# Minibinder substitutions against a Thermobifida helix-turn-helix motif

The target is a helix-turn-helix motif from Thermobifida.

Target sequence: MASCADLYRLLGDQSAMTDYQMACTSLGARLREIRVAAGLSGRALAQALGWHPSKVSKLELGRQTASVEDLKAWAGACGAPGSIAELLAMRRTLETHYANWRRQLAGNPSQTSGFRRSGEAYTPAPGC

Starting binder: PPVPPITAEELRYIREMLGRMADFRLGITNDDDDDPDERLLFRLYDRIYALMQEARTASPEEQQRILREVIRLLERFERALARFRAKQ

The two are predicted to dock like this:
Amino acid sequence: MASCADLYRLLGDQSAMTDYQMACTSLGARLREIRVAAGLSGRALAQALGWHPSKVSKLELGRQTASVEDLKAWAGACGAPGSIAELLAMRRTLETHYANWRRQLAGNPSQTSGFRRSGEAYTPAPGC
Amino acid sequence: PPVPPITAEELRYIREMLGRMADFRLGITNDDDDDPDERLLFRLYDRIYALMQEARTASPEEQQRILREVIRLLERFERALARFRAKQ
Repeated sequence: MASCADLYRLLGDQSAMTDYQMACTSLGARLREIRVAAGLSGRALAQALGWHPSKVSKLELGRQTASVEDLKAWAGACGAPGSIAELLAMRRTLETHYANWRRQLAGNPSQTSGFRRSGEAYTPAPGC
Repeated sequence: PPVPPITAEELRYIREMLGRMADFRLGITNDDDDDPDERLLFRLYDRIYALMQEARTASPEEQQRILREVIRLLERFERALARFRAKQ
């Protein structure tokens, strides 16, 4: 039987999961803004880049993460090379949130940190 | 009807599979967009994500019910992921 503290920790600390999700969709939304500002349809952009049309759609929805090369190509084809630094920064933020989420899922000795007896009184989660 | 409490083993499964969900999303490439397993994986991803957010504020009894559904969906996700990766 899972402890109340373990359940509470899993459920109460999902900010990294939300941050990762939002970073993925934010990068995609920015790519879409750049394409639309250039007056290009998704199909026209895919054709210009030699990509399958589904790649443009997936990138804009945040269902695929653009590589550094993809971001540079996108900005170049859209006539927006000045956006490259912004796009790369957003990609780095996405990677940071992914790493944070993976760390929270796999790396913390949650049982020891959730039931500390030495020096500091921790109150277990209520409602269990 | 009441549901059995989530076990420590089941909680570990949830944690492992949430990690594999994150890996799946980050690792998507420009493969063929007609893959039905890829579409299923994203539908399951979205549903599991929504259930996890709902469970955050649910009563303890509702949390157990929601997490049972999450486990069922994660088992489907795991099978679909195996099929998807076998095609790569």

Nothing here is measured in a lab: the structures are computed, and each effect is judged from a prediction of the interface.

## The binder's helical faces

Trial 1 combines R20T and E38K, and predicted affinity decreases. E38, in binder helix 2, forms a salt bridge with target K58, whereas a lysine there only grazes target Q64. R20, in helix 1, has just a marginal contact with target R102, and threonine keeps none. Reversing the charge near K58 is the likelier cause, although the pair can't be separated.

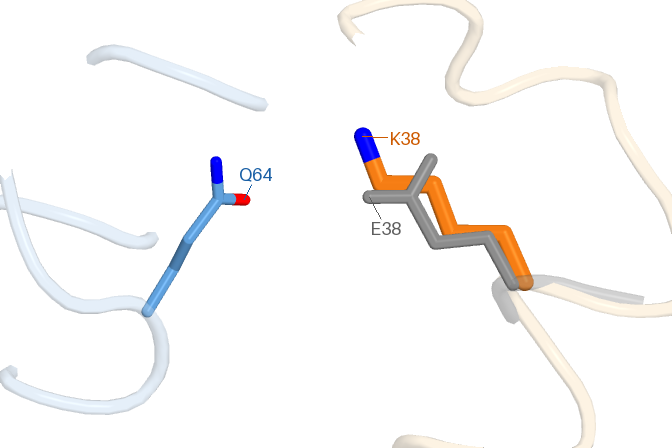
E38K near target Q64, with the old binder laid onto the new pose, the old side chain in gray, the new one in orange and target residues in blue. Each close-up shows one of several predicted models, with close polar atoms joined by dashes; the discussion ignores those that don't recur across predictions.

Trial 2 pairs E38Q with P60L, and the predicted effect is negative. Glutamine has roughly glutamate's shape without its charge, and it makes no lasting contact with the target. In helix 3, the new L60 merely brushes target L7. The lost salt bridge is again the suspect, and the starting design stays.

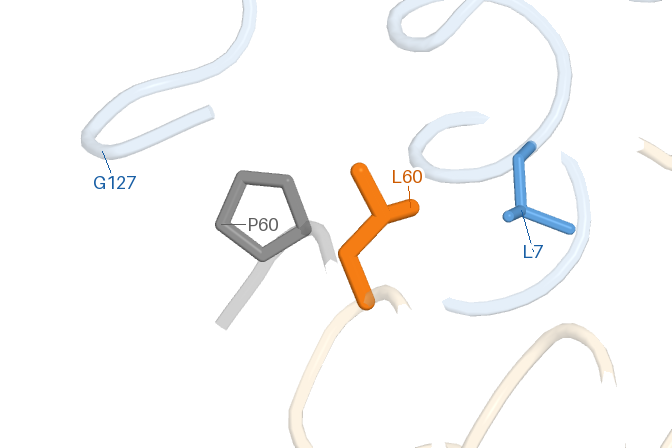
P60L with target L7 and G127.

With L18D in trial 3, predicted affinity is about the same. The helix 1 leucine packs against target L105, while aspartate has no steady partner. The pose shifts: binder A22 and D23 lose their contacts with target Y98, and binder I14 and L26 gain packing on target L10 and Y20. These changes may offset each other. The substitution is not kept.

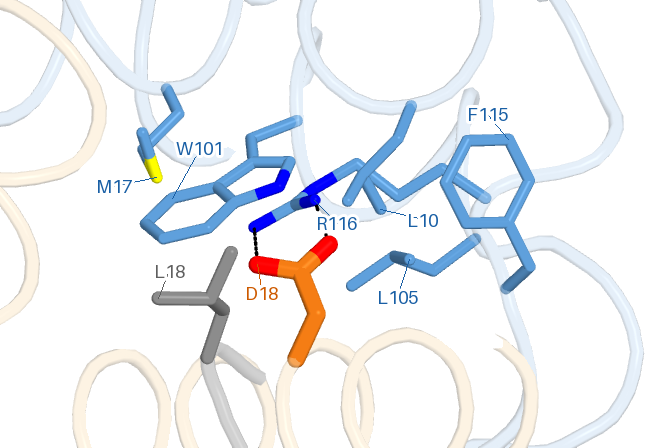
L18D with target L10, M17, W101, L105, F115 and R116.

Trial 4 makes F42Q, and predicted affinity increases. Phenylalanine in helix 2 packs against target R63. Glutamine keeps that packing and adds a hydrogen bond to the R63 backbone, while binder R25 also settles against R63. The new bond may help, or a slimmer side chain may simply fit better here. This becomes the best design so far.

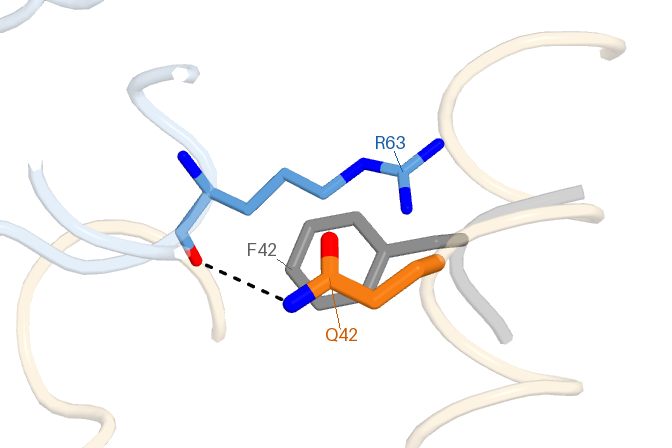
F42Q beside target R63.

## The N-terminal loop and helix 1

Trial 5 brings I6A and R15L, with a neutral predicted effect. The loop residue I6 has a backbone hydrogen bond with target A2, which fades to a faint contact with alanine. In helix 1, R15 hydrogen bonds to the backbone of target Q104 and L105, and leucine instead packs on target L10 and L105. Hydrophobic packing may make up for the lost polar contacts. Neither substitution is carried forward.

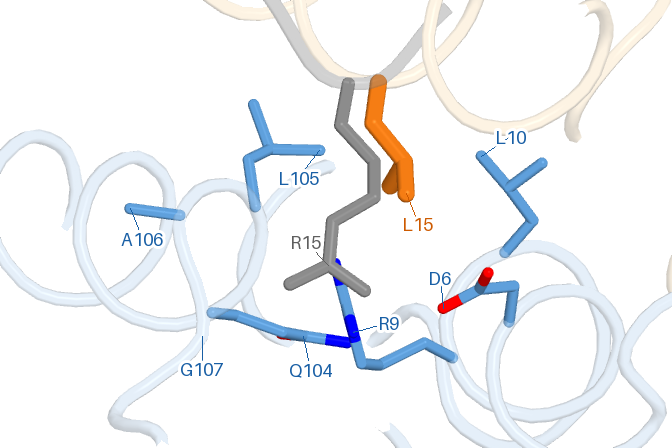
R15L with target D6, R9, L10 and Q104 through G107.

For L18W in trial 6, predicted affinity decreases sharply. Leucine rests on target L105, and tryptophan also reaches target L10, Q14, M17 and W101. Farther along helix 1, however, binder R25 loses its packing on target C24. Since aspartate is tolerated at position 18, the problem is probably bulk: a large ring can touch more of the target while keeping the helix from seating well.

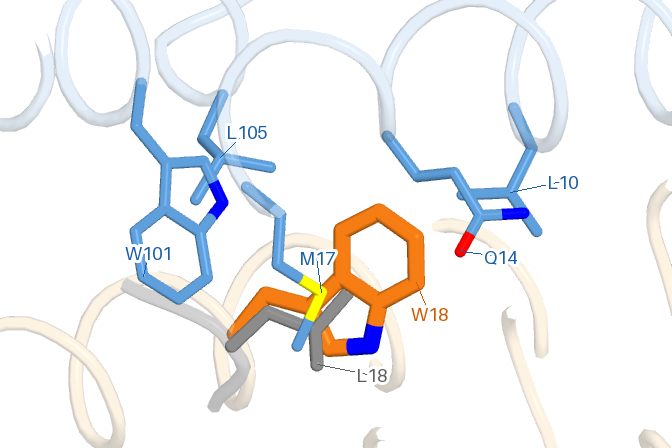
L18W among target L10, Q14, M17, W101 and L105.

## Around target K55 and K58

Trial 7, D33E, leaves predicted affinity essentially unchanged. D33 lies in the loop between binder helices 1 and 2 and hydrogen bonds through its backbone to target S54. Glutamate only skims target H52, so that bond appears dispensable. D33 stays.

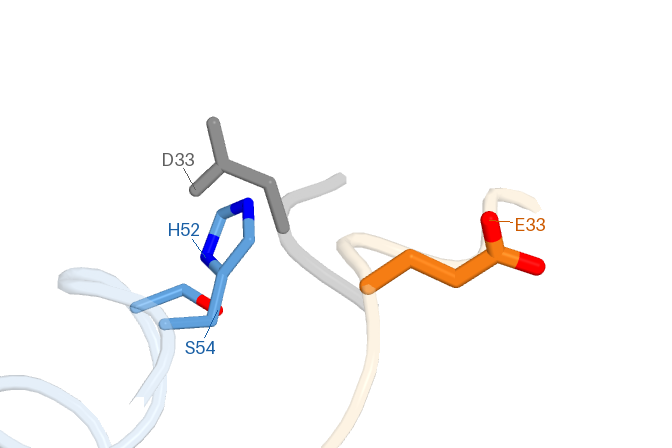
D33E near target H52 and S54.

In trial 8, D31E also has a neutral predicted effect. Aspartate in the same loop packs on target K55 and forms a salt bridge with it. The longer glutamate keeps only the packing, which suggests that the bridge adds little in this setting. The substitution is set aside.

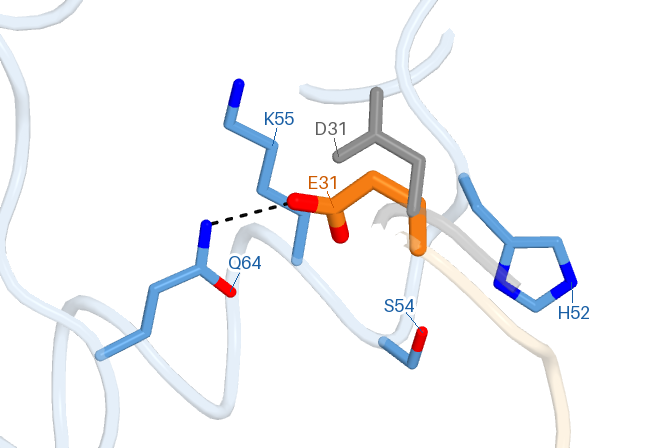
D31E with target H52, S54, K55 and Q64.

Trial 9 tests E38L alone, and predicted affinity decreases. Glutamate both packs on target K58 and pairs with its charge, but leucine hardly reaches it. Binder Q42 also loses its packing on target R63. This isolates position 38, and together with the lysine and glutamine variants it suggests that the negative charge is what matters.

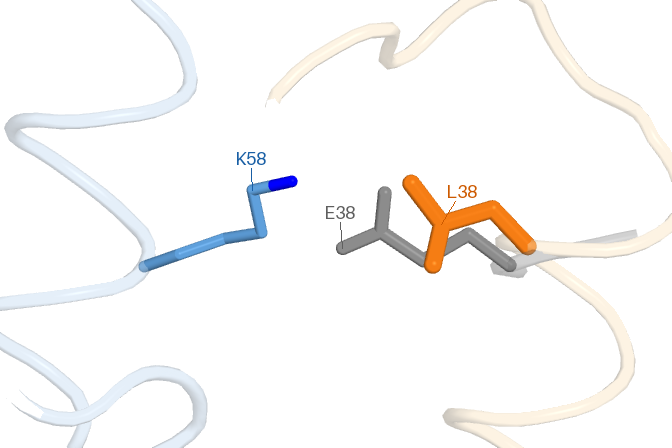
E38L beside target K58.

Trial 10 combines I28S with D31E, and the predicted effect is positive. In the loop, I28 packs on target Q64, which the small, polar serine only brushes. E31 gives up the aspartate's contacts with target K55 for a backbone hydrogen bond to target H52. D31E alone is neutral on this same design, so the gain seems to need I28S, either by itself or in combination. The contacts offer no clear reason for it. Both substitutions join F42Q in the best design so far.

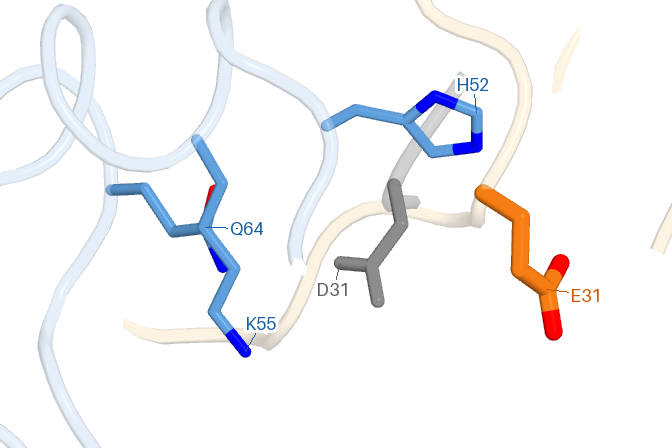
D31E with target H52, K55 and Q64.

## The surface around target Y20

Trial 11 makes T7L and A22I, and predicted affinity decreases by a large margin. Position 7, in the N-terminal loop, stays at the fringe of target M1 and A2 with either residue. A22, in helix 1, packs on target Y20 and Y98 and has a backbone hydrogen bond to Y20. Isoleucine extends the packing to target W101 and R102 but loses that bond. Crowding at position 22 is plausible, though this pair doesn't isolate it.

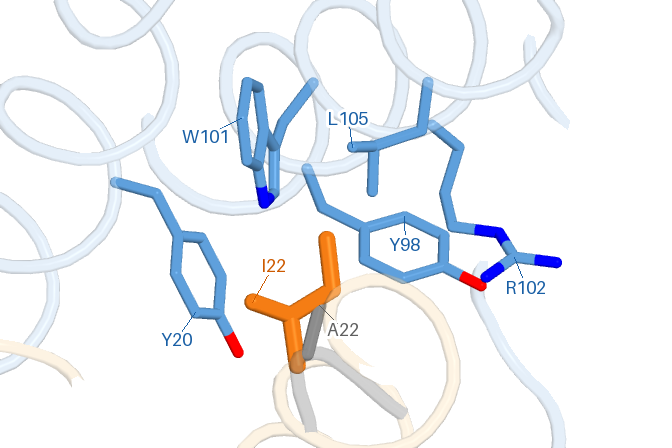
A22I among target Y20, Y98, W101, R102 and L105.

R25L and R56S come together in trial 12, with a strongly negative predicted effect. R25, late in helix 1, packs on target Y20, C24 and R63 and hydrogen bonds to target Q21. Leucine retains only the Y20 packing and a backbone bond to target T65. In helix 2, R56 packs on target Q14 and hydrogen bonds to target T18, and serine is too short to do either well. Both arginines offer reach and a polar tip, so either loss could be responsible.

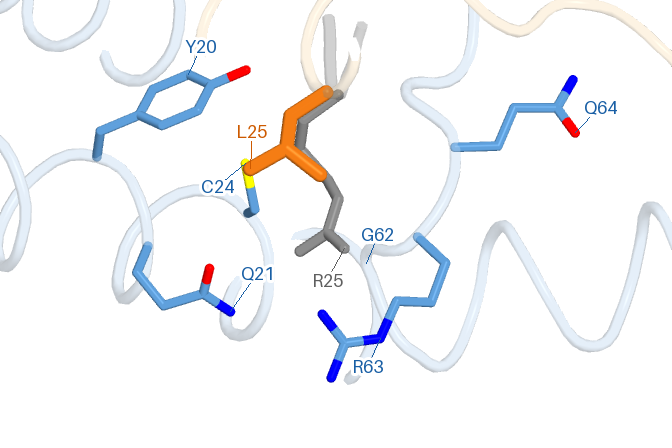
R25L with target Y20, Q21, C24, G62, R63 and Q64.

## The central loop and the interface edges

With T29P in trial 13, predicted affinity increases. Threonine only grazes target Q64, whereas proline nestles against target K55, K58, L59 and Q64. Its neighbors engage too: binder G27 forms a backbone-to-backbone hydrogen bond with target T65, S28 hydrogen bonds to target K55, and F24 packs on target Q64. Binder Q42 loses its bond to the target R63 backbone. Proline probably both fills a small hollow and stiffens the loop in a useful shape. T29P is added to the best design so far.

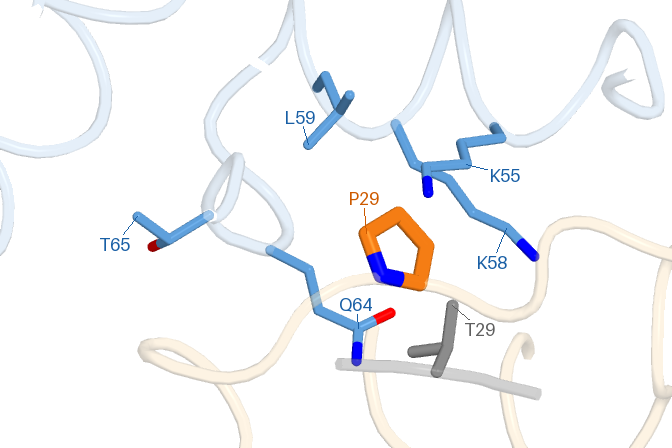
T29P with target K55, K58, L59, Q64 and T65.

Trial 14 pairs T7Q with M52H, and predicted affinity holds steady. Glutamine turns a marginal N-terminal contact into a hydrogen bond with the backbone of target M1. In helix 2, methionine packs on target L10 and M17, while histidine keeps the M17 contact and bonds to the L10 backbone. Binder L11 loses its packing on target L10. The polar gains may just balance the lost packing, and neither substitution is kept.

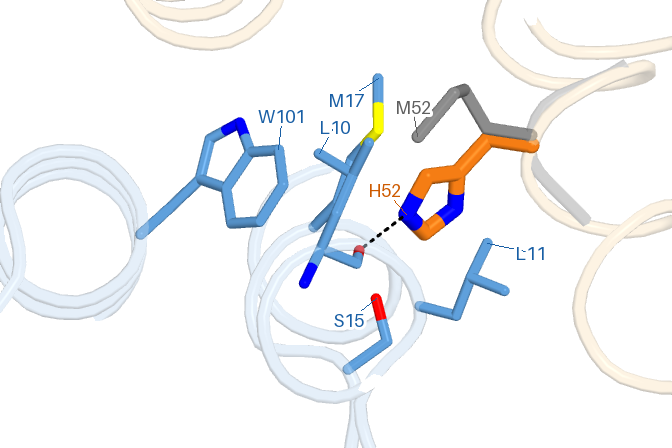
M52H with target L10, L11, S15, M17 and W101.

For D23K with E31M in trial 15, the predicted effect is strongly negative, and no reliable bound arrangement emerges. Beforehand, D23 in helix 1 hydrogen bonds to target Y98 and forms a salt bridge with target R102. By this stage the loop's E31 has a salt bridge with target K55 and hydrogen bonds to target W51 and the H52 backbone. Reversing one charge and removing the other plausibly undoes separate anchors, but the blame can't be divided.

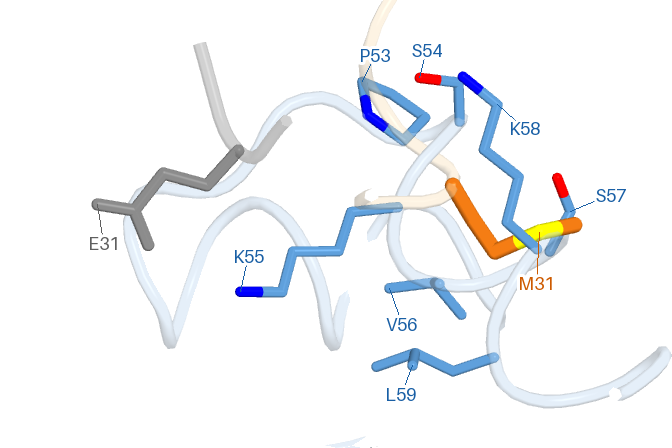
E31M with target P53 through L59, the variant laid onto the earlier design's pose.

In trial 16, G27H makes predicted affinity decrease steeply. Glycine, just past helix 1, pairs its backbone with that of target T65. Histidine loses this bond and only brushes target Y98, and binder E31 loses its hydrogen bond to target W51. The loop probably needs glycine's small size or its unusual backbone freedom to lie against the target.

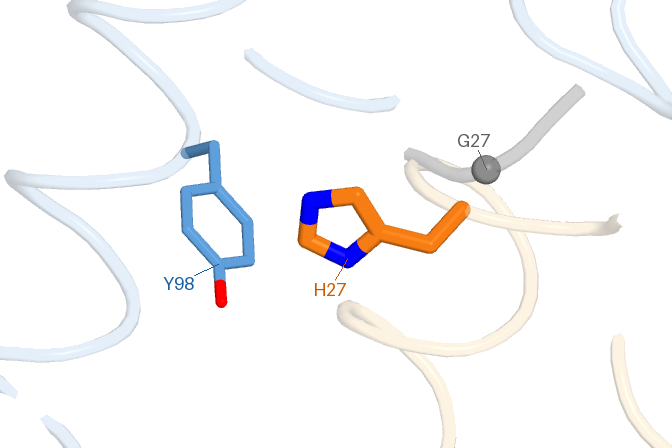
G27H near target Y98.

## Where helices 1 and 2 meet the target

Trial 17 tries A22F alone, and predicted affinity decreases. Phenylalanine keeps alanine's packing and backbone bond with target Y20, but trades target Y98 for M17 and W101. Binder L18 loses its own contact with W101. Taken with the isoleucine variant, this suggests that position 22 has little spare room.

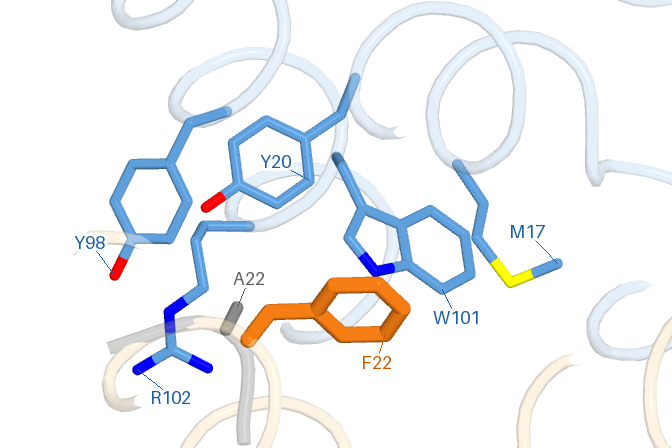
A22F among target M17, Y20, Y98, W101 and R102.

Trial 18 combines E31D and A55T, with no appreciable predicted effect. Aspartate keeps the salt bridge with target K55 and the backbone bond to target H52, but drops the hydrogen bond to target W51 and sits near the like-charged target D70. In helix 2, threonine preserves alanine's packing on target L11 and adds a hydrogen bond to target Q14. The changes may cancel or may both be minor, and neither is kept.

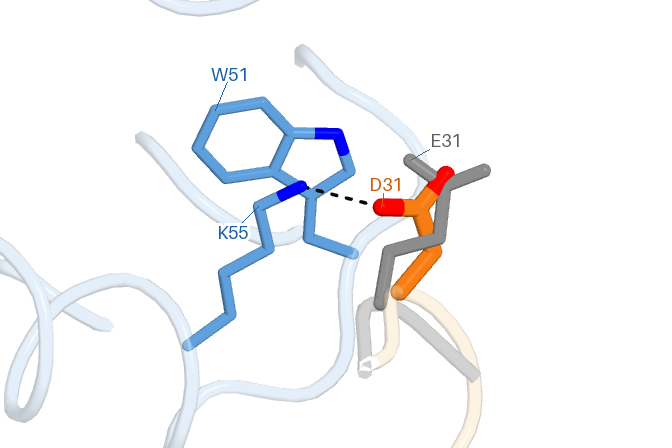
E31D with target W51 and K55.

Trial 19, Q42I, leaves predicted affinity about where it is. Glutamine here packs on target K58 and R63 and hydrogen bonds to target Q64, while isoleucine keeps only the packing. A hydrogen bond is therefore probably optional, and the earlier gain over phenylalanine may owe more to size and shape. Q42 stays.

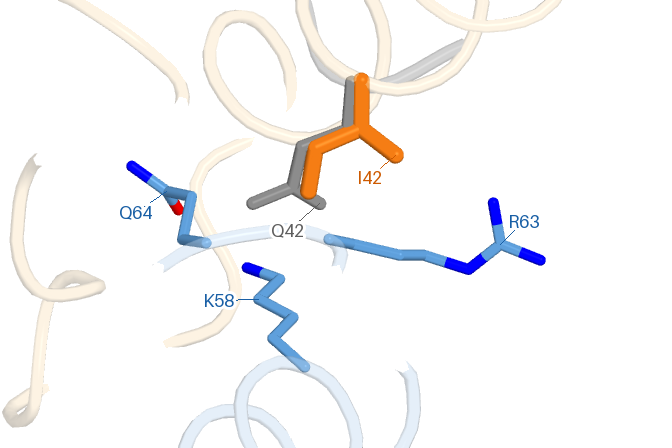
Q42I with target K58, R63 and Q64.

## The whole interface

The best design overall comes from trial 13 and carries I28S, T29P, D31E and F42Q. Its predicted affinity is far higher than the starting design's, and its interface is modelled with confidence.

Final binder: PPVPPITAEELRYIREMLGRMADFRLGSPNEDDDDPDERLLQRLYDRIYALMQEARTASPEEQQRILREVIRLLERFERALARFRAKQ

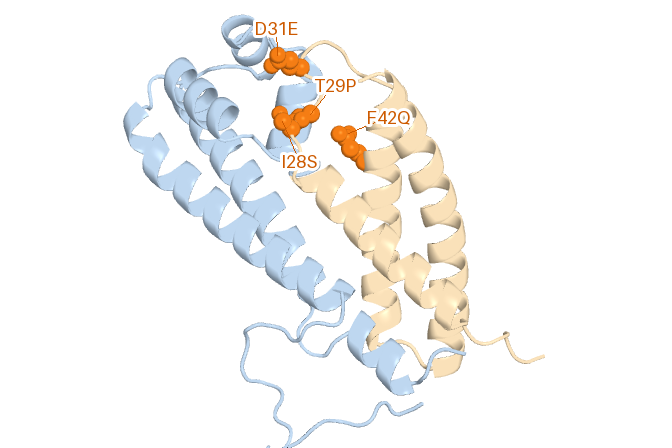
The final complex, with the target in pale blue, the binder in pale orange and the side chains that differ from the start as orange spheres.

The predictions favor a binder loop that lies close against the target, with glycine at 27 pairing with the target T65 backbone and proline at 29 packing among target K55, K58, L59 and Q64. Serine at 28 is favored over isoleucine, at least alongside E31.

They also favor acids opposite the target's basic residues. The clearest case is binder E38 facing target K58. The support for D23 facing target R102, an acid at 31 facing target K55, and arginines at binder positions 25 and 56 comes from paired substitutions, so their individual weights are uncertain.

Elsewhere, the predictions favor modest size: alanine at binder position 22 against target Y20 and Y98, leucine rather than tryptophan at 18, and a medium, nonaromatic side chain at 42 beside target R63. The things to avoid are bulk at 18, 22 and 27, and removing or reversing the negative charges that face target K58 and, probably, R102.